Mutating a minibinder against a Pontosvirinae coil containing protein

The surface this binder covers is a helical face of a coil containing protein from Pontosvirinae, whose sequence here may represent a single domain. The face mixes nonpolar side chains, including leucine, valine, methionine and proline, with acidic and basic ones. The binder is a helical miniprotein of 83 residues.

Target sequence: MFPNKHNAVFAKKMCMMSVYQLECEVRVCERQLKLPFLRKDTYDWGPGVGKYHYSHKTRMALVKCIPMWAERILLIEDYLPMAKLMED

Starting binder sequence: PRRLTPEERRAAERAQRVARRINPNFDPEAFEEALERGMEIQAGVPGFDINDLIILVAFMVAEGATPDQIEAFLRENAEEQAQ

A model of the two together, with the target as the first chain:
């Protein structure tokens, strides 16, 4: 896991967040995961796809962050059932 | 071909569950092919964690990347890390 230390800090913060905040954070993470693949005119990998929105250098930097964002989603997913129970 | 440990297999199952949230048409066969090819690249790059590879491949497949595209992307990334 590339940025493991940051996810340890996030795991502590997650326990202080409401269900609404956690669901919003999932959407933030999902958006971040799509950024390296974002196209100017289309959002696909197929033949004839348009140019990437970000430069090659920027895309490589964004790709290195994918494991961090994906792990946040996994952490939230594991915790959400408990958080929902506590907020009933 | 290298087999995933039980721990790595659980990570792959978790990654695929999240990937299917993003794309219900997630292709598990493309994931398996891309992961197998990616593991060869990962083995050649010191410090490239298998768990990071698993997550990366799952989300690239969810975004519609083919195994060829994913392999090309991983090779390019490996060259940058080697610098």
């Amino acid at each position: 896991m590339f940025p493991n230390k940051h996810n340890a800090v996030f795991a502590k913060k997650m326990c202080m967040m409401s269900v609404y905040q956690l669901e919003c954070e999932v959407r933030v993470c999902e958006r971040q995961l799509k950024l390296p693949f974002l196209r100017k005119d289309t959002y696909d990998w197929g033949p004839g796809v348009g140019k990437y929105h970000y430069s090659h250098k920027t895309r490589m930097a964004l790709v290195k962050c994918i494991p961090m964002w994906a792990e946040r989603i996994l952490l939230i997913e594991d915790y959400l059932p408990m958080a929902k129970l506590m907020e009933d | 071909p290298r087999r995933l440990t039980p721990e790595e297999r659980r990570a792959a199952e978790r990654a695929q569950r999240v990937a299917r949230r993003i794309n219900p048409n997630f292709d598990p066969e493309a994931f398996e092919e891309a992961l197998e090819r990616g593991m060869e690249i990962q083995a050649g790059v010191p410090g490239f964690d298998i768990n990071d590879l698993i997550i990366l491949v799952a989300f690239m497949v969810a975004e519609g990347a083919t195994p060829d595209q994913i392999e090309a992307f991983l090779r390019e990334n490996a060259e940058e890390q080697a610098q």

All structures and binding outcomes here are computed, and none has been measured. Each candidate is made by mutating the current lead, the best binder so far, which at first is the starting design.

1. E63D shortens an acidic side chain in binder helix 3. The starting design has no reliable placement on the target, so the partners of its Glu63 are unknown. Which binds more tightly, this candidate or the current lead? Prediction: Neither; they look equivalent. The Asp63 binder cannot be placed with confidence either, and the mutation is dropped.

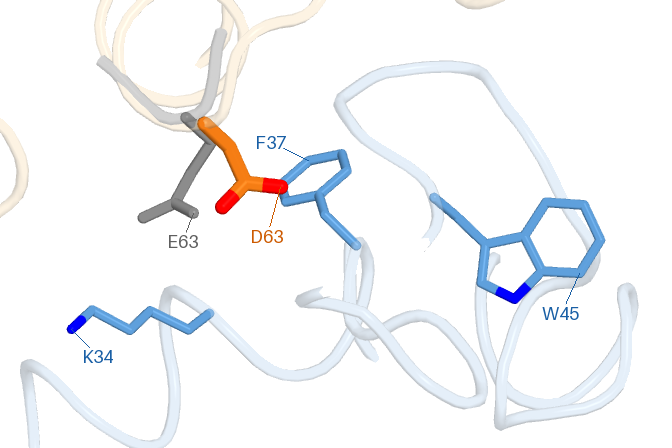
E63D near target Lys34, Phe37 and Trp45, with the old side chain in gray, the new one in orange and target residues in blue. Throughout, dashed lines are the polar contacts of just the one model drawn; only those that persist from model to model count as bonds in the text.

2. F48W enlarges the aromatic ring of Phe48, a binder loop residue with no assignable contacts. Does the binder attach better afterward? Prediction: No, about as before. Its position remains uncertain with Trp48, so extra aromatic surface in this loop seems insufficient to anchor it. The starting design stays.

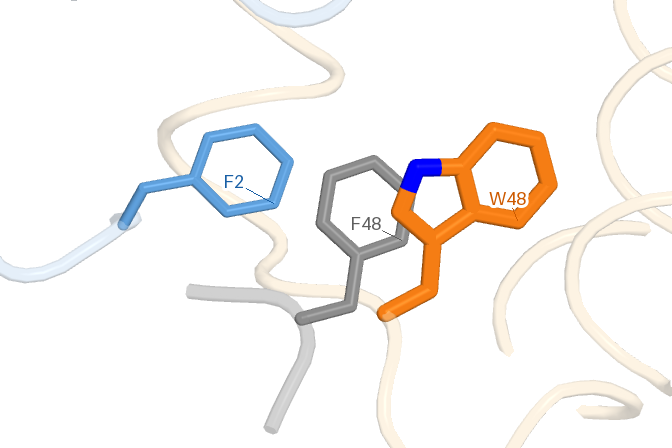
F48W shown with target Phe2.

3. D52S and E80Y remove acidic groups from binder helices 3 and 4, where neither Asp52 nor Glu80 has a defined partner yet. Would the pair count as affinity-maturing? Prediction: No, affinity stays flat. Ser52 only grazes target Pro67, and Tyr80 finds no lasting contact, which fits the lack of a gain. Neither mutation is kept.

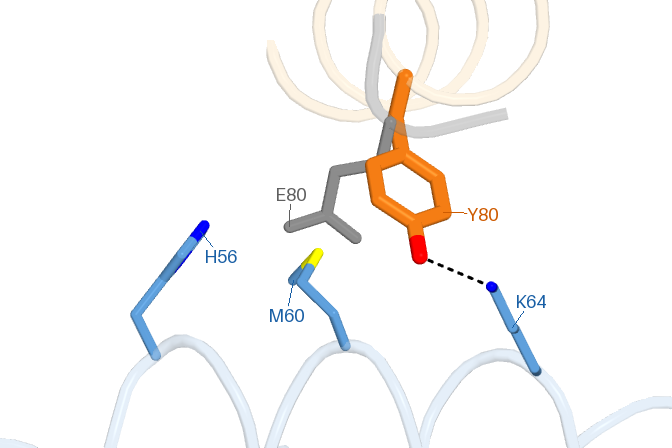
E80Y shown with target His56, Met60 and Lys64.

4. R14F exchanges a positive charge for an aromatic ring in binder helix 1, where the contacts of Arg14 are likewise unresolved. Is the candidate or the current lead the tighter binder? Prediction: The two look alike. The Phe14 binder still has no dependable orientation, so contacts offer no explanation. Arg14 stays.

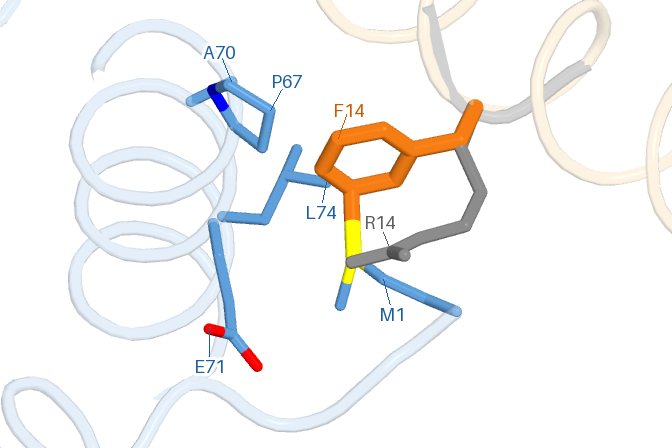
R14F near target Pro67, Ala70, Glu71 and Leu74, with the old binder laid onto the new pose.

5. Q81L puts a nonpolar side chain in binder helix 4 in place of polar Gln81, whose partners are unknown. Could you say whether attachment improves? Prediction: Yes, the binder attaches far better. Leu81 rests against target Met60 and Val63. Leucine probably suits this greasy patch because it can be buried without the cost of stripping water from an amide. This candidate becomes the current lead.

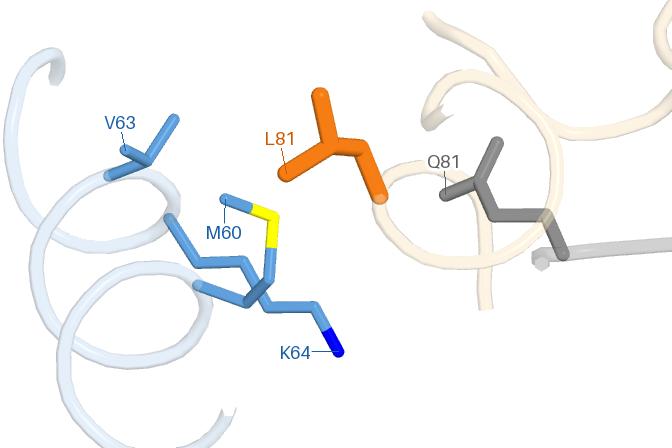
Q81L near target Met60, Val63 and Lys64, with the old binder laid onto the new pose.

6. D68E lengthens Asp68, a residue of binder helix 4 that makes no consistent contact with the target. Does this mature affinity? Prediction: No, affinity is about level. Glu68 also stays out of the interface, which likely explains the indifference. Elsewhere, binder Ile55 loses target Phe2 and binder Leu81 loses target Met60, at no evident cost. The lead is unchanged.

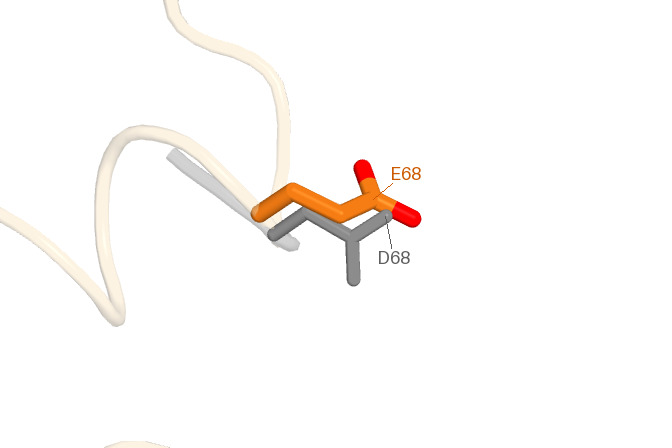
D68E, with no target residue close enough to be drawn.

7. A11R replaces Ala11 in binder helix 1, which touches target Phe2. E80I replaces Glu80, which hydrogen-bonds to target His56, lies against target Met60 and bonds through its own backbone to target Lys64. Which holds the target more tightly, the double mutant or the current lead? Prediction: The current lead does. Arg11 forms a salt bridge with target Glu71, while Ile80 keeps only the Met60 contact. Binder Arg17, Arg21 and Ile55 also lose contact with target Asp78, Glu30 and Phe2, respectively. The missing polar bonds may outweigh the new bridge, but neither mutation can be blamed alone. Both are discarded.

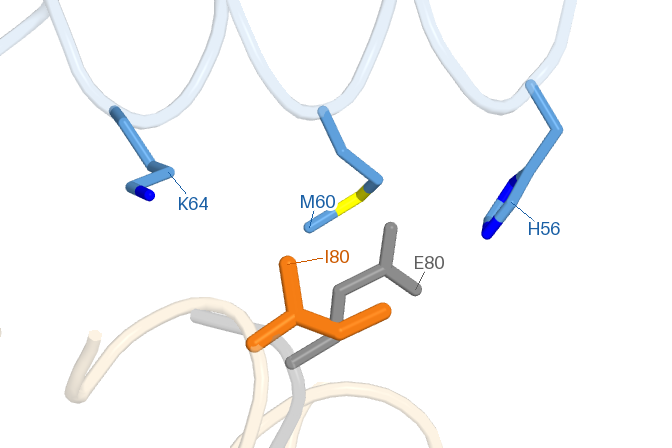
E80I shown with target His56, Met60 and Lys64.

8. R17F removes an arginine in binder helix 1 that leans on target Leu74 and forms salt bridges with target Glu77 and Asp78. E80V removes the glutamate that meets target His56, Met60 and Lys64. Does the binder now attach better? Prediction: No, it attaches far less well. Phe17 merely touches target Glu77, and Val80 only target Met60. Nonpolar groups cannot replace salt bridges or hydrogen bonds, a plausible reason for the loss, though each mutation's share is unknown. The lead stands.

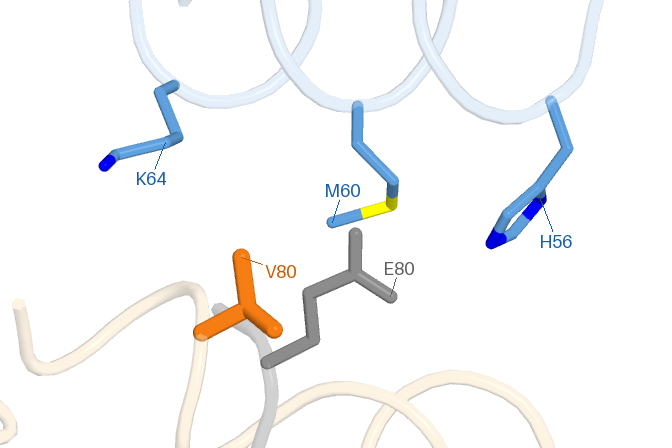
E80V shown with target His56, Met60 and Lys64.

9. E32Y changes Glu32 in binder helix 2, which has no regular target partner. I55K changes Ile55 in helix 3, which sits against target Phe2, Ile66 and Pro67. Would this be an affinity-maturing step? Prediction: Yes, it matures affinity. Tyr32 remains unengaged, while Lys55 keeps target Pro67 and forms a salt bridge with target Glu71. Binder Arg14 also pairs with that glutamate, Asp52 hydrogen-bonds to target Asn4, and Leu56 reaches target Ile66. A better overall fit around helix 3 may be responsible, although the two mutations are not separated. Both enter the current lead.

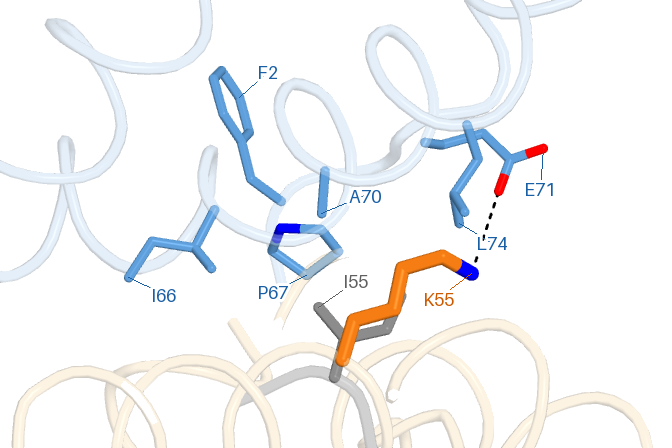
I55K shown with target Phe2, Ile66, Pro67 and Glu71.

10. A65L enlarges binder loop residue Ala65, which touches target Pro47. E80S shortens Glu80, which in this lead bonds to target His56 and lies along target Met60. Which is the tighter binder, candidate or lead? Prediction: The current lead is. Leu65 meets target Trp45 instead, and Ser80 offers only a bond from its backbone to target Lys64. Serine is probably too short to do the glutamate's work, though the loop mutation may also contribute. Neither is retained.

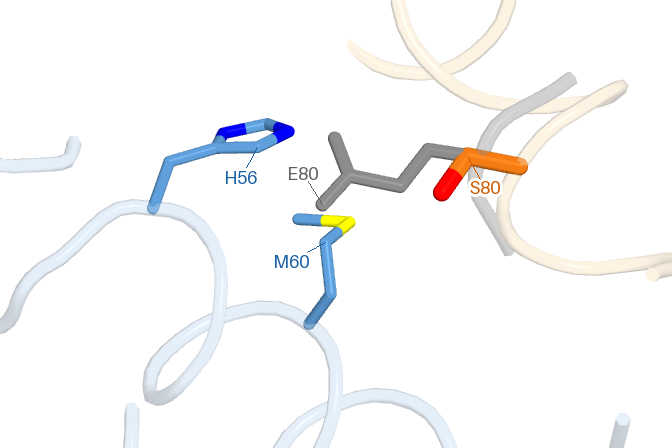
E80S shown with target His56 and Met60.

11. L56K and L81K turn two binder leucines into lysines. Leu56 in helix 3 contacts target Val63 and Ile66, while Leu81 covers target Met60 and Val63 and shares a backbone-to-backbone hydrogen bond with target Met1. Is attachment better than before? Prediction: No, it is far weaker. The modelled binder no longer settles in a reliable position. Burying charges against a nonpolar patch is the likely problem, whether one lysine or both cause it. The leucines stay.

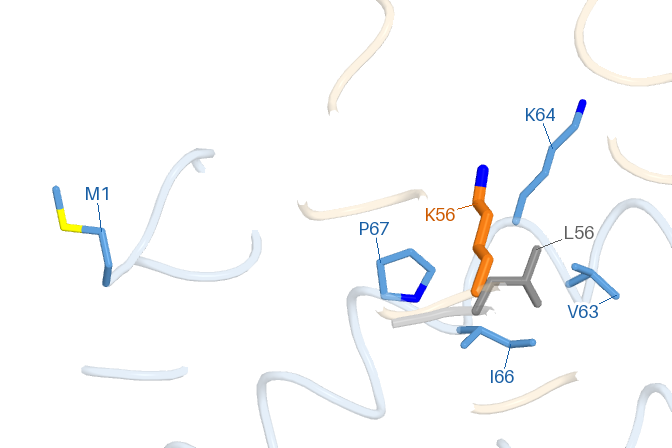
L56K shown with target Val63, Lys64, Ile66 and Pro67.

12. D52H and F59M both alter binder helix 3. Asp52 bonds to target Asn4 and touches target Pro67, while Phe59 nestles among target Leu33, Phe37 and Ile66. Do these mutations mature affinity? Prediction: Yes, affinity improves. His52 hydrogen-bonds to the backbone of target Val63 and lies against target Lys64 and Pro67, while Met59 touches only target Leu33. Binder Ile22 gains target Glu30 and Lys34, although binder Lys55, Leu56 and Phe73 each lose some packing. A slimmer residue at 59 may let the helices seat better, but this pair alone cannot assign the credit. The candidate becomes the current lead.

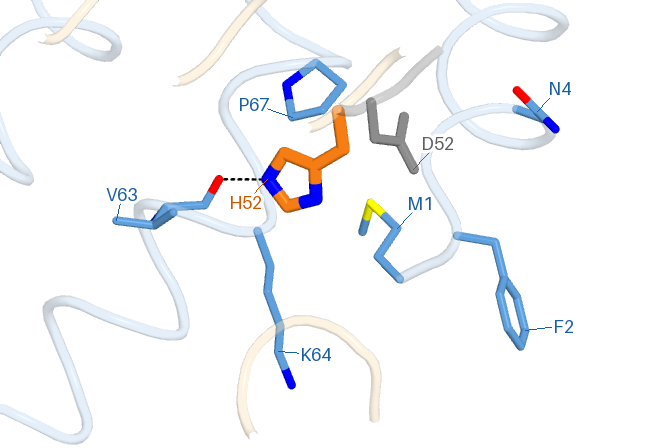
D52H shown with target Asn4, Val63, Lys64 and Pro67.

13. M59I substitutes a branched side chain for binder Met59, which contacts target Leu33. Which version binds more tightly? Prediction: Neither; they appear equivalent. Ile59 keeps the same partner. Binder Ile22 shifts from target Glu30 and Lys34 to Leu33, binder Arg21 settles against target Val26 and Glu30, and the backbone bond from binder Glu80 to target Lys64 disappears. Either medium-sized nonpolar residue seems to serve, and Met59 stays.

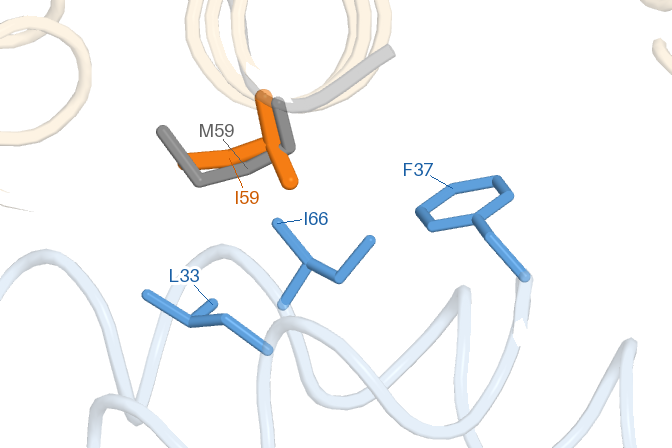
M59I shown with target Leu33, Phe37 and Ile66.

14. H52K replaces the binder histidine that meets target Val63, Lys64 and Pro67, and M59Y replaces the methionine beside target Leu33. Could you say whether the binder holds on better? Prediction: No, it holds on far less well. No trustworthy placement remains, so contacts cannot show why. Lys52 might be repelled by target Lys64, or Tyr59 might force a bulky ring and a hydroxyl into a nonpolar site. Both are rejected.

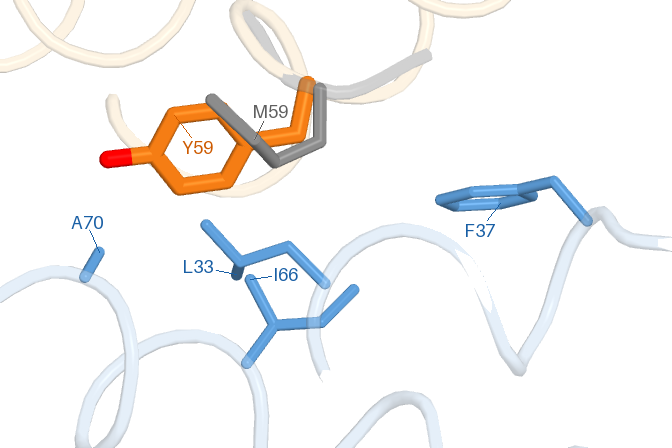
M59Y shown with target Leu33, Phe37, Ile66 and Ala70.

15. I22V trims Ile22 in binder helix 1, which rests on target Glu30 and Lys34. L81R puts a charge in place of Leu81, which rests on target Val63. Is this an affinity-maturing combination? Prediction: No, it erodes affinity severely. Val22 just brushes target Lys34, and Arg81 has no stable partner. Binder His52 and Glu80 lose target Lys64, though binder Phe73 regains target Val63. Given the effect of Q81L alone, losing the leucine is the likelier cause, but the shorter Val22 may add to it. The lead is kept.

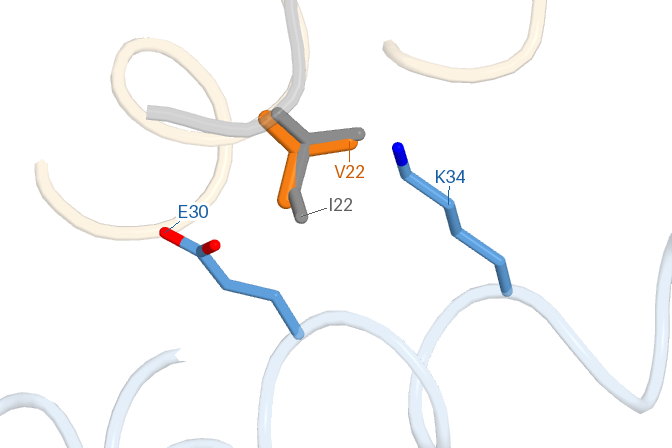
I22V shown with target Glu30 and Lys34.

16. H52D restores aspartate in place of binder His52, which bonds to the backbone of target Val63 and touches target Lys64 and Pro67. Does the candidate or the current lead bind more tightly? Prediction: They look about equal. Asp52 contacts target Met1 and Pro67. Binder Lys55 and Phe73 recover packing against target Glu71 and Val63, respectively, while binder Ile22 loses target Lys34. Since histidine appears dispensable, F59M probably supplies most of the predicted gain in candidate 12. His52 remains in the lead.

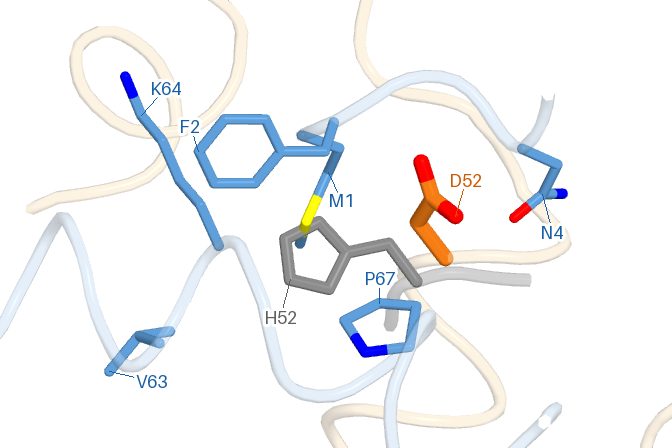
H52D shown with target Met1, Val63, Lys64 and Pro67.

17. I50V and K55L both fall in binder helix 3. Ile50 has no persistent target contact, whereas Lys55 lies across target Pro67 and Ala70 and pairs with target Glu71. Does the binder attach better afterward? Prediction: No, much as before. Val50 stays unengaged, and Leu55 keeps target Pro67 and Ala70 without the salt bridge. Binder Arg14 loses its bridges to target Glu71 and Asp78, and binder Glu80 its backbone bond to target Lys64. New packing of binder Ile22 on target Leu33 and binder His52 on target Val63 may compensate, so a charge at 55 seems optional. Neither mutation is carried forward.

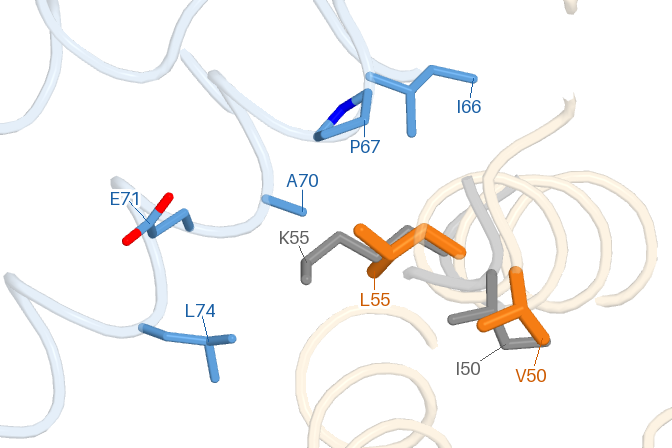
K55L and I50V shown with target Ile66, Pro67, Ala70, Glu71 and Leu74.

The best design overall is candidate 12, which carries E32Y, D52H, I55K, F59M and Q81L. It is predicted to bind far better than the starting design, and its interface is modelled with confidence.

Final binder sequence: PRRLTPEERRAAERAQRVARRINPNFDPEAFYEALERGMEIQAGVPGFDINHLIKLVAMMVAEGATPDQIEAFLRENAEELAQ

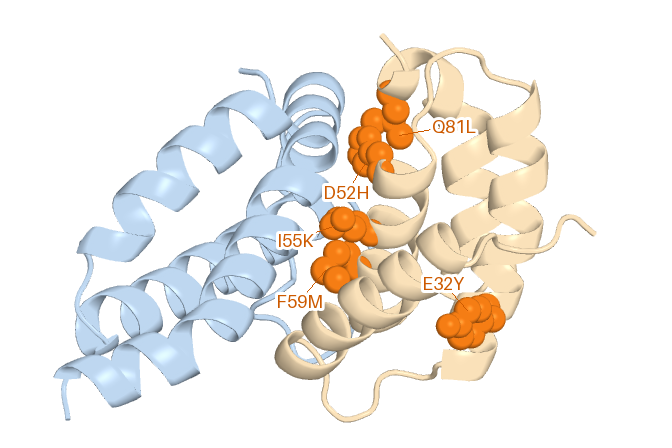
The whole final complex, with the target in pale blue, the binder in pale orange and the side chains that differ from the start as orange spheres.

What does this target want from a binder? The predictions most clearly favor nonpolar cover for target Met60 and Val63. Binder Leu81 has the strongest evidence, and binder Leu56, Phe73 and Asn77 share that patch. At binder position 59, a medium-sized nonpolar residue such as methionine or isoleucine suits target Leu33, while binder Met60 and Glu63 cover target Phe37.

Around this core, the predictions favor matching polar groups. Binder Glu80 reaches target His56, and every candidate that replaces it once Leu81 is present fares worse, though always alongside another mutation. In binder helix 1, Arg14, Arg17 and Arg21 face target Glu30, Glu71, Glu77 and Asp78, with binder Val18 and Ile22 adding packing. There is more freedom at binder position 52, which accepts histidine or aspartate, and at 55, where lysine or leucine appears to work.

The changes to avoid, on the evidence of paired mutations, are positive charges at binder positions 56 and 81, nonpolar replacements for Arg17 and Glu80, serine at 80, and lysine at 52 combined with tyrosine at 59.